Side-chain replacements in an antibody against a sulfur carrier protein

The target is the molybdopterin synthase sulfur carrier subunit from Gammaproteobacteria: MEIQFYGVLQEVAGKRSTSFPLEEPTALVEVLERLQEQLPGLAAHMPRLACAIDDEIVPRTHTIEPGATLALLPPVSGG

The starting antibody Fv, numbered sequentially along each chain: VH: EVQLVESGGGLVQPGGSLRLSCAASGFTFSDYSMNWVRQAPGKGLEWVSYIDDIDGSTYYADSVKGRFTISRDNAKNSLYLQMNSLRAEDTAVYYCARAEFYIDDDGQAIVYDYWGQGTLVTVSS VL: DIVMTQSPLSLPVTPGEPASISCRSSQSLQFFPGIYTLDWYLQKPGQSPQLLIYLASNRLSGVPDRFSGSGSGTDFTLKISRVEAEDVGVYYCMQDLGRMTFGQGTRLEIK

Computed backbone of the complex, before any changes:
């Protein structure tokens, strides 16, 4: 799958997107936990981070398929 | 009830300094980025400065860069603007503002838009 | 910086008639597909700015439904279907995709 970083998250991750291999359908909660392990700077952003799959906002209880695209949306506050 | 209260404005000569304060209450101040926005008499709104809640990064309008310093004290729920080398064009009402949105886990947009009442800074000979 | 251009800058209106305010940005305000970081504020005489419309088209709770926002990309519009005396003030569009920037303001007055 692919993870796309929006806003300030691009600076936190150092890139606009990353490949994130999944072998099977996985809950977003678990994907975010694994992603934080790879990118510890994301931990401070997680409480107000939104998730979108294929341009549709979804809750973190949602299950994501191995071939999907996950967008991570931080708060917007200018600056 | 969210409240933002500015203070520290007044009359100052060109080249002088002032320190503005903004006291915040009714929300977890440390969780939010903050802005200063100003409005010259009879004129529009102009963004002045921003401080991030997570890494403390600061940003400034070109017109104030090098002269103004934004800071925060999370233990005191307070935002500050140190203004040095003041000029006549800095004469304005200064607002502190919390203006942001995010999308919660249920997919709903949550908007935070709160402004103080403003404090007047007059820079005049 | 993203430049915000409003028109008209002065808007005399007869009570009960519609009003329309245009805002154009120097670049797209798209944060995410379908989400534009364009807000509308009203500043009444002697008051702080107050939010009316956020993300181009969403009315803030408590804002009368005679106010509506529309637009996408770089072109946005605020409409008031029937202007009332309490609507007098200066209207600003604002974007915060980048540094927070405002339009010049549109002064709405009763004629």

All structures and effects on binding described here are computed predictions, not measurements.

Trial 1. If heavy-chain I103V is made in the starting design, our first template, the antibody is predicted to bind worse. Valine lies against target A50 and I57 just as isoleucine does, but with one carbon fewer it may fill that hydrophobic patch less well.

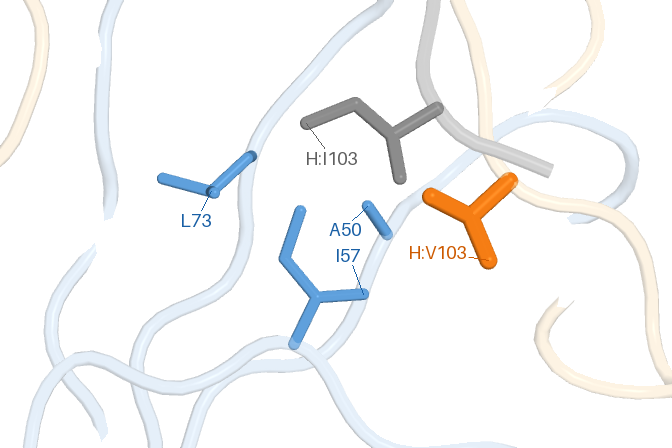
Heavy-chain I103V near target A50, I57 and L73, with the old side chain gray, the new one orange and target residues blue. Only one of the repeated predictions is pictured each time, with dashes for its possible hydrogen bonds; the text goes by what most predictions agree on, which may be fewer bonds.

Trial 2. Looking at heavy-chain Y32Q and F101V with light-chain F31M, the predicted binding verdict is unfavorable. Glutamine loses the tyrosine's contact with target R48, while valine keeps the backbone hydrogen bond to target V76. Methionine trades target Y6 and L73 for P74. Losing broad aromatic surfaces may be the cost, though no replacement can be singled out.

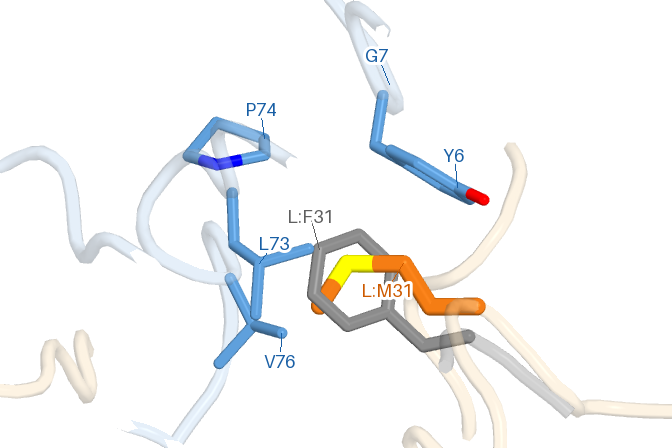
Light-chain F31M near target Y6, L73, P74 and V76.

Trial 3. A check of heavy-chain I103V and Q108P with light-chain F31Y flags predicted affinity as up. The pose shifts, and proline nestles against target A50, L73, P74 and P75, whereas glutamine had no lasting contact. Tyrosine adds a hydrogen bond to the backbone of target P74, and valine now meets target R48, L49 and A50. These gains plausibly outweigh the lost salt bridge between heavy-chain E100 and target R48. All three replacements enter the template, including one that is unfavorable alone.

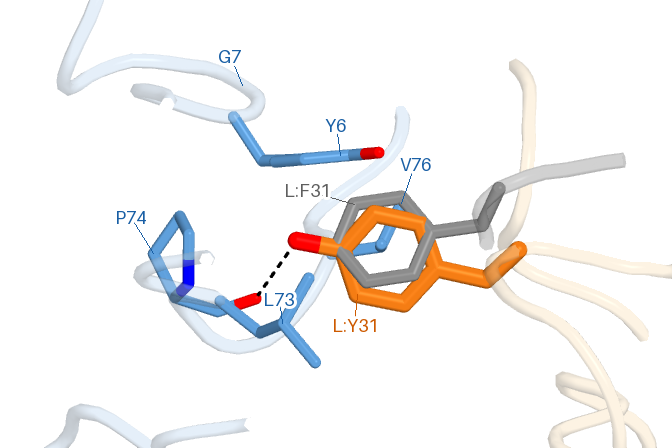
Light-chain F31Y near target Y6, L73, P74 and V76.

Trial 4. If light-chain G98E is made, the antibody is expected to bind about equally well. Glycine only grazes target G78 and G79, and glutamate finds no stable partner, so little is lost or gained. The template stays.

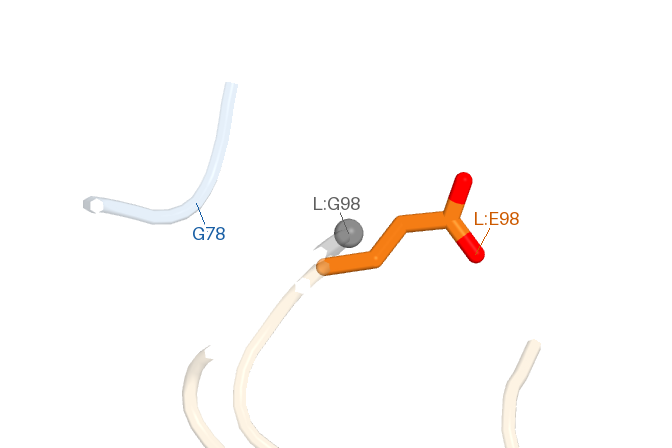
Light-chain G98E near target G78.

Trial 5. Looking at heavy-chain D105N and A109P with light-chain G98Y, the computed verdict is strongly unfavorable. Where aspartate skimmed target I57, asparagine hydrogen-bonds to the backbone of target C51 and meets V58 and P59. Proline and tyrosine lose their predecessors' faint contacts. The pose shifts and heavy-chain F101 leaves target R48 and P75, suggesting that new contacts can cost more valuable ones elsewhere.

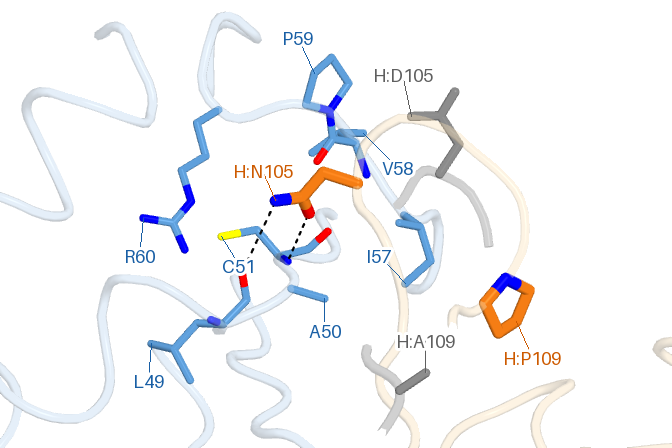
Heavy-chain D105N and A109P near target C51, I57, V58 and P59.

Trial 6. For heavy-chain P108E, the predicted affinity flag points sharply down. Glutamate keeps none of proline's contacts with target A50, L73, P74 and P75, and the antibody repositions. A flexible, charged side chain probably suits this nonpolar patch poorly. This single replacement shows that the template depends on the proline, even though heavy-chain E100 regains its salt bridge without it.

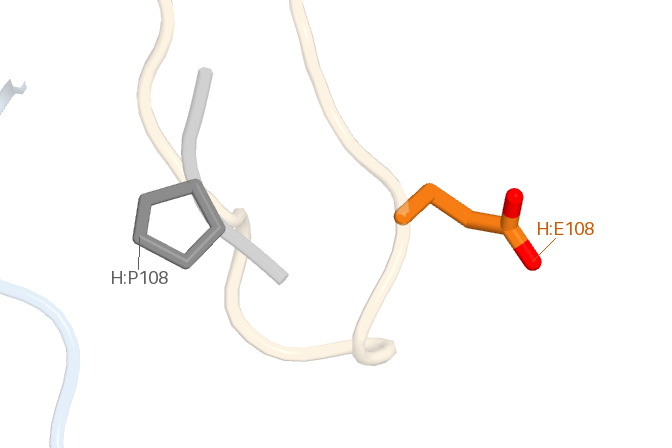
Heavy-chain P108E, with the old binder laid onto the new pose.

Trial 7. If light-chain L97T is made, modelled binding stays about the same. Leucine rests on target V76, whereas threonine merely brushes target S77. The leucine contact seems dispensable, perhaps because other residues also cover target V76. The template is unchanged.

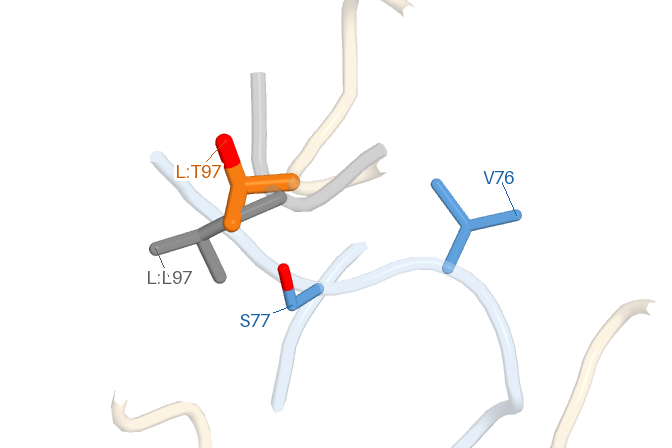
Light-chain L97T near target V76 and S77.

Trial 8. Looking at heavy-chain S33G, F101H and I110P, the predicted verdict is strongly unfavorable. Neither serine nor glycine engages the target steadily. Histidine exchanges phenylalanine's packing against target R48 and P75 for a backbone hydrogen bond with V76, and proline loses isoleucine's hold on target P75, V76 and S77. The lost packing is a likely cause, and proline may also distort the loop.

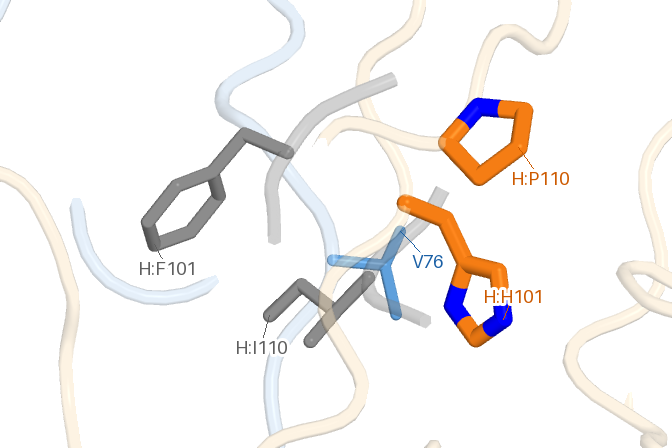
Heavy-chain F101H and I110P near target V76, with the old binder laid onto the new pose.

Trial 9. A check of heavy-chain D53F flags predicted affinity as down. Aspartate forms a salt bridge with target R48, while phenylalanine leans on the arginine without balancing its charge. Heavy-chain D31 also loses its backbone hydrogen bond to that arginine, and heavy-chain I54 leaves target H45. Charge pairing appears more useful here than bulk.

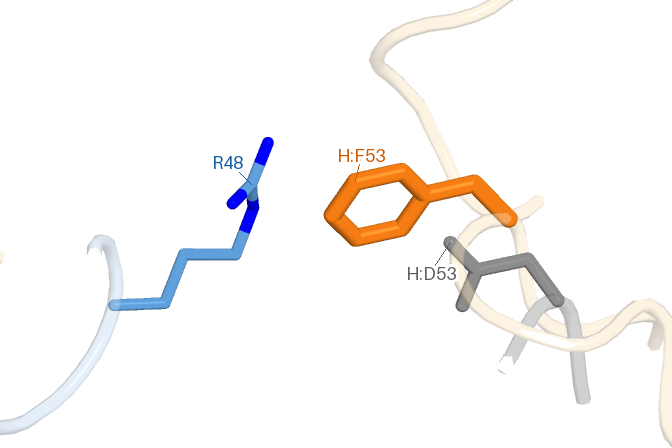
Heavy-chain D53F near target R48.

Trial 10. If heavy-chain Y59R is made with light-chain F32G and G98A, the antibody is predicted to bind far worse. No reliable pose emerges, so the new contacts cannot be read. In the template, light-chain F32 spans target Y6, A52, D55, A71 and L73, while the other two positions meet only the target's terminal glycines. Removing the phenylalanine ring is a plausible but unisolated cause.

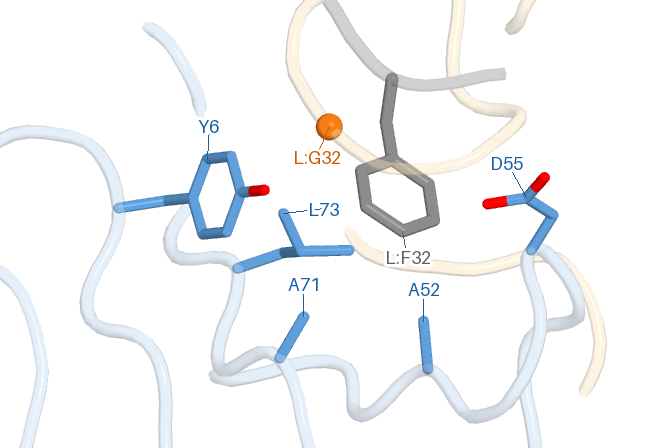
Light-chain F32G with target Y6, A52, D55, A71 and L73.

Trial 11. Looking at light-chain G98E, R99G and M100P, the computed verdict is neutral. The original residues only skim target G78 or G79. The new glycine and proline do likewise, while glutamate has no regular contact. Such a loose association probably explains the tolerance for drastic changes in chemistry. The template is kept.

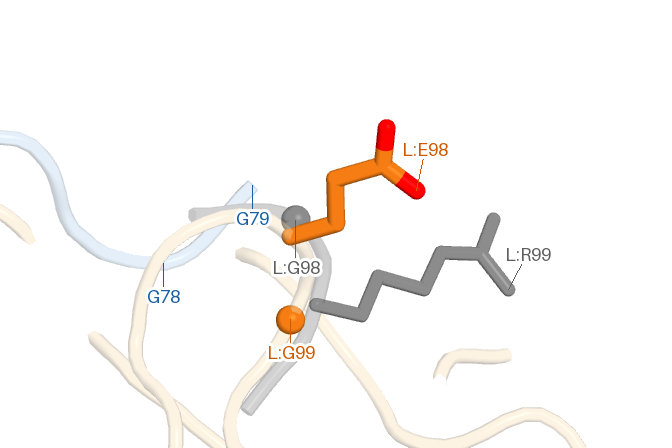
Light-chain R99G and G98E near target G78 and G79.

Trial 12. For heavy-chain A109P with light-chain L97G and G98L, predicted affinity is flagged as far down. Proline loses alanine's slight touch on target P75, and glycine scarcely reaches target V76, although the new leucine makes a backbone hydrogen bond with target G79. As in trial 5, the pose moves and heavy-chain F101 leaves target R48. Both trials contain heavy-chain A109P, which casts suspicion on its backbone constraint without proving it responsible.

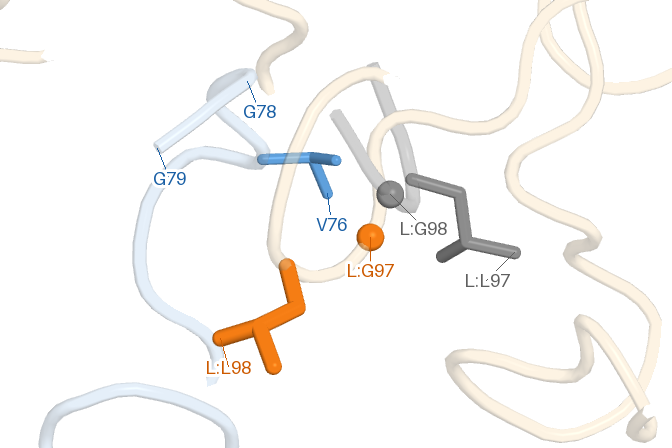
Light-chain G98L and L97G near target V76, G78 and G79.

Trial 13. If heavy-chain P108I is made with light-chain F32W and D96Y, much weaker binding is expected. Tryptophan keeps phenylalanine's partners and adds a hydrogen bond to the backbone of target D55. Tyrosine swaps a backbone hydrogen bond with target G78 for contact with V76. Isoleucine loses proline's whole patch as the pose shifts. The echo of trial 6 suggests that hydrophobicity cannot replace proline's shape, though the other replacements may contribute.

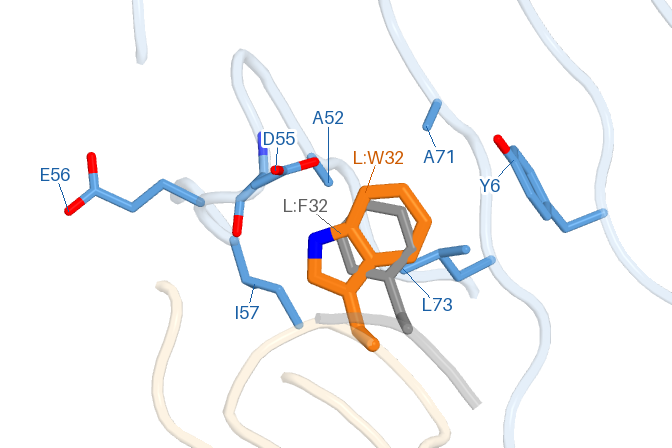
Light-chain F32W near target Y6, A52, D55, A71 and L73.

Trial 14. Looking at heavy-chain I110T, the predicted binding verdict is favorable. Isoleucine lies along target P75, V76 and S77, whereas threonine hydrogen-bonds to the backbone of V76. Threonine keeps a branched shape and adds a hydroxyl, which probably suits exposed backbone better than hydrocarbon alone. It joins the template.

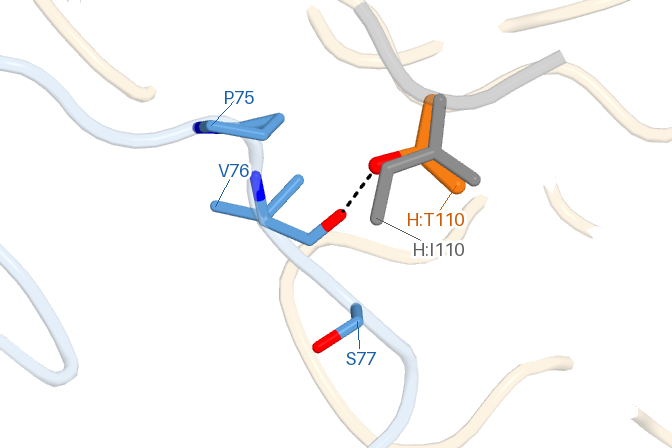
Heavy-chain I110T near target P75, V76 and S77.

Trial 15. A check of heavy-chain A109L flags computed affinity as down. Both side chains only brush target P75, so the contacts do not explain the decline.

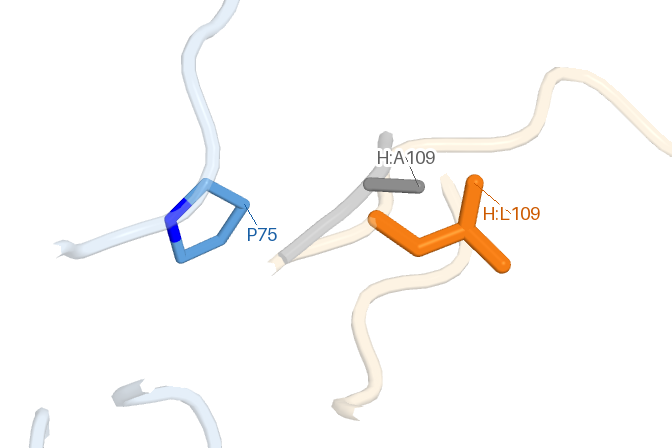
Heavy-chain A109L near target P75.

Trial 16. If heavy-chain Y59Q is made, the antibody is predicted to bind about as well. Tyrosine rests against target G79, while glutamine just reaches G78 and G79. Covering the target's very tip seems to matter little, and the template retains tyrosine.

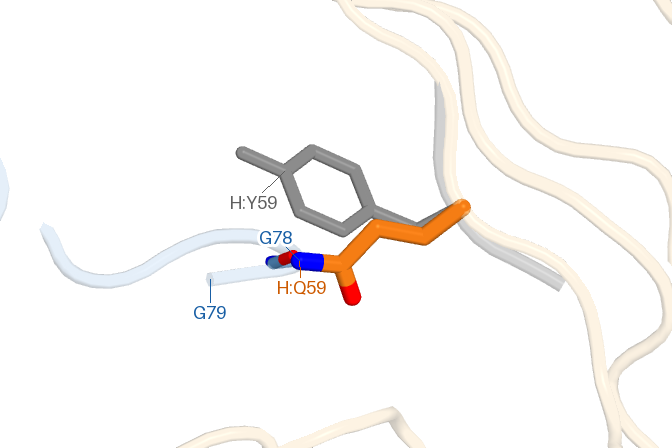
Heavy-chain Y59Q near target G78 and G79.

Trial 17. Looking at light-chain G98S, the modelled verdict is neutral. Serine gives up glycine's marginal contact with target G78 and G79. Elsewhere, heavy-chain Y50 picks up target G78 and light-chain T37 releases target V76, changes that may cancel. The template stands.

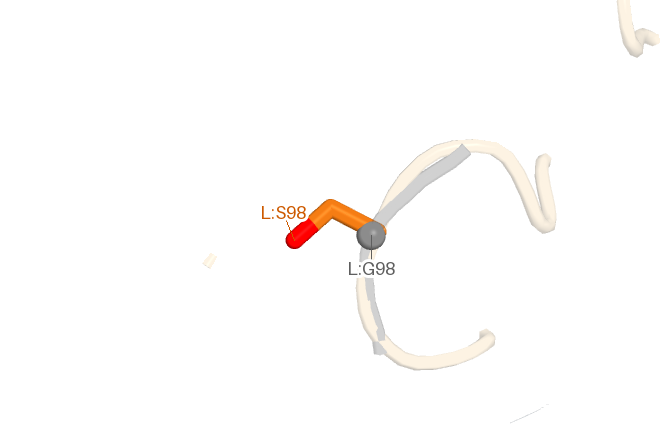
A close-up of light-chain G98S.

The best design carries heavy-chain I103V, Q108P and I110T with light-chain F31Y. It is predicted to bind better than the start, and its interface is modelled with moderate confidence.

Its sequence: VH: EVQLVESGGGLVQPGGSLRLSCAASGFTFSDYSMNWVRQAPGKGLEWVSYIDDIDGSTYYADSVKGRFTISRDNAKNSLYLQMNSLRAEDTAVYYCARAEFYVDDDGPATVYDYWGQGTLVTVSS VL: DIVMTQSPLSLPVTPGEPASISCRSSQSLQYFPGIYTLDWYLQKPGQSPQLLIYLASNRLSGVPDRFSGSGSGTDFTLKISRVEAEDVGVYYCMQDLGRMTFGQGTRLEIK

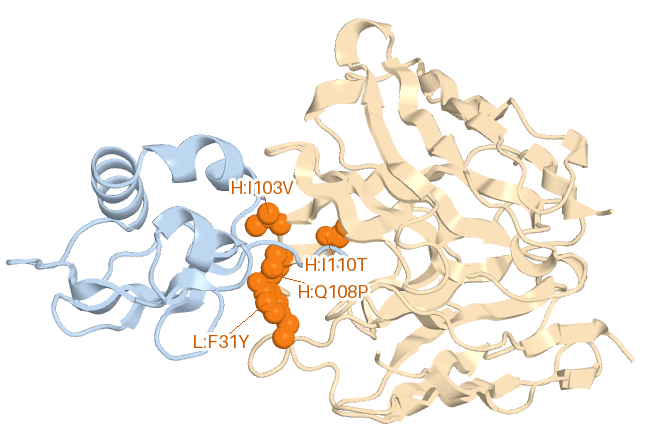
The final complex, with the target pale blue, the binder pale orange and side chains that differ from the start as orange spheres.

Against this target, the predictions favor a proline at heavy-chain 108 on the nonpolar patch of target A50 and L73 to P75, a threonine at heavy-chain 110 to bond with the backbone of target V76, and an aspartate at heavy-chain 53 to pair with target R48. Combined replacements give less direct support to aromatic rings: heavy-chain F101 against target R48 and P75, light-chain Y31 bonding to target P74, and light-chain F32 over target Y6 and L73. Valine at heavy-chain 103 is favored only as part of a combination.

The predictions disfavor giving up the proline at heavy-chain 108, stripping away those rings, or putting leucine and possibly proline in place of heavy-chain A109. They show no gain from the changes tried at light-chain 97 to 100 or heavy-chain 59, near the target's tail.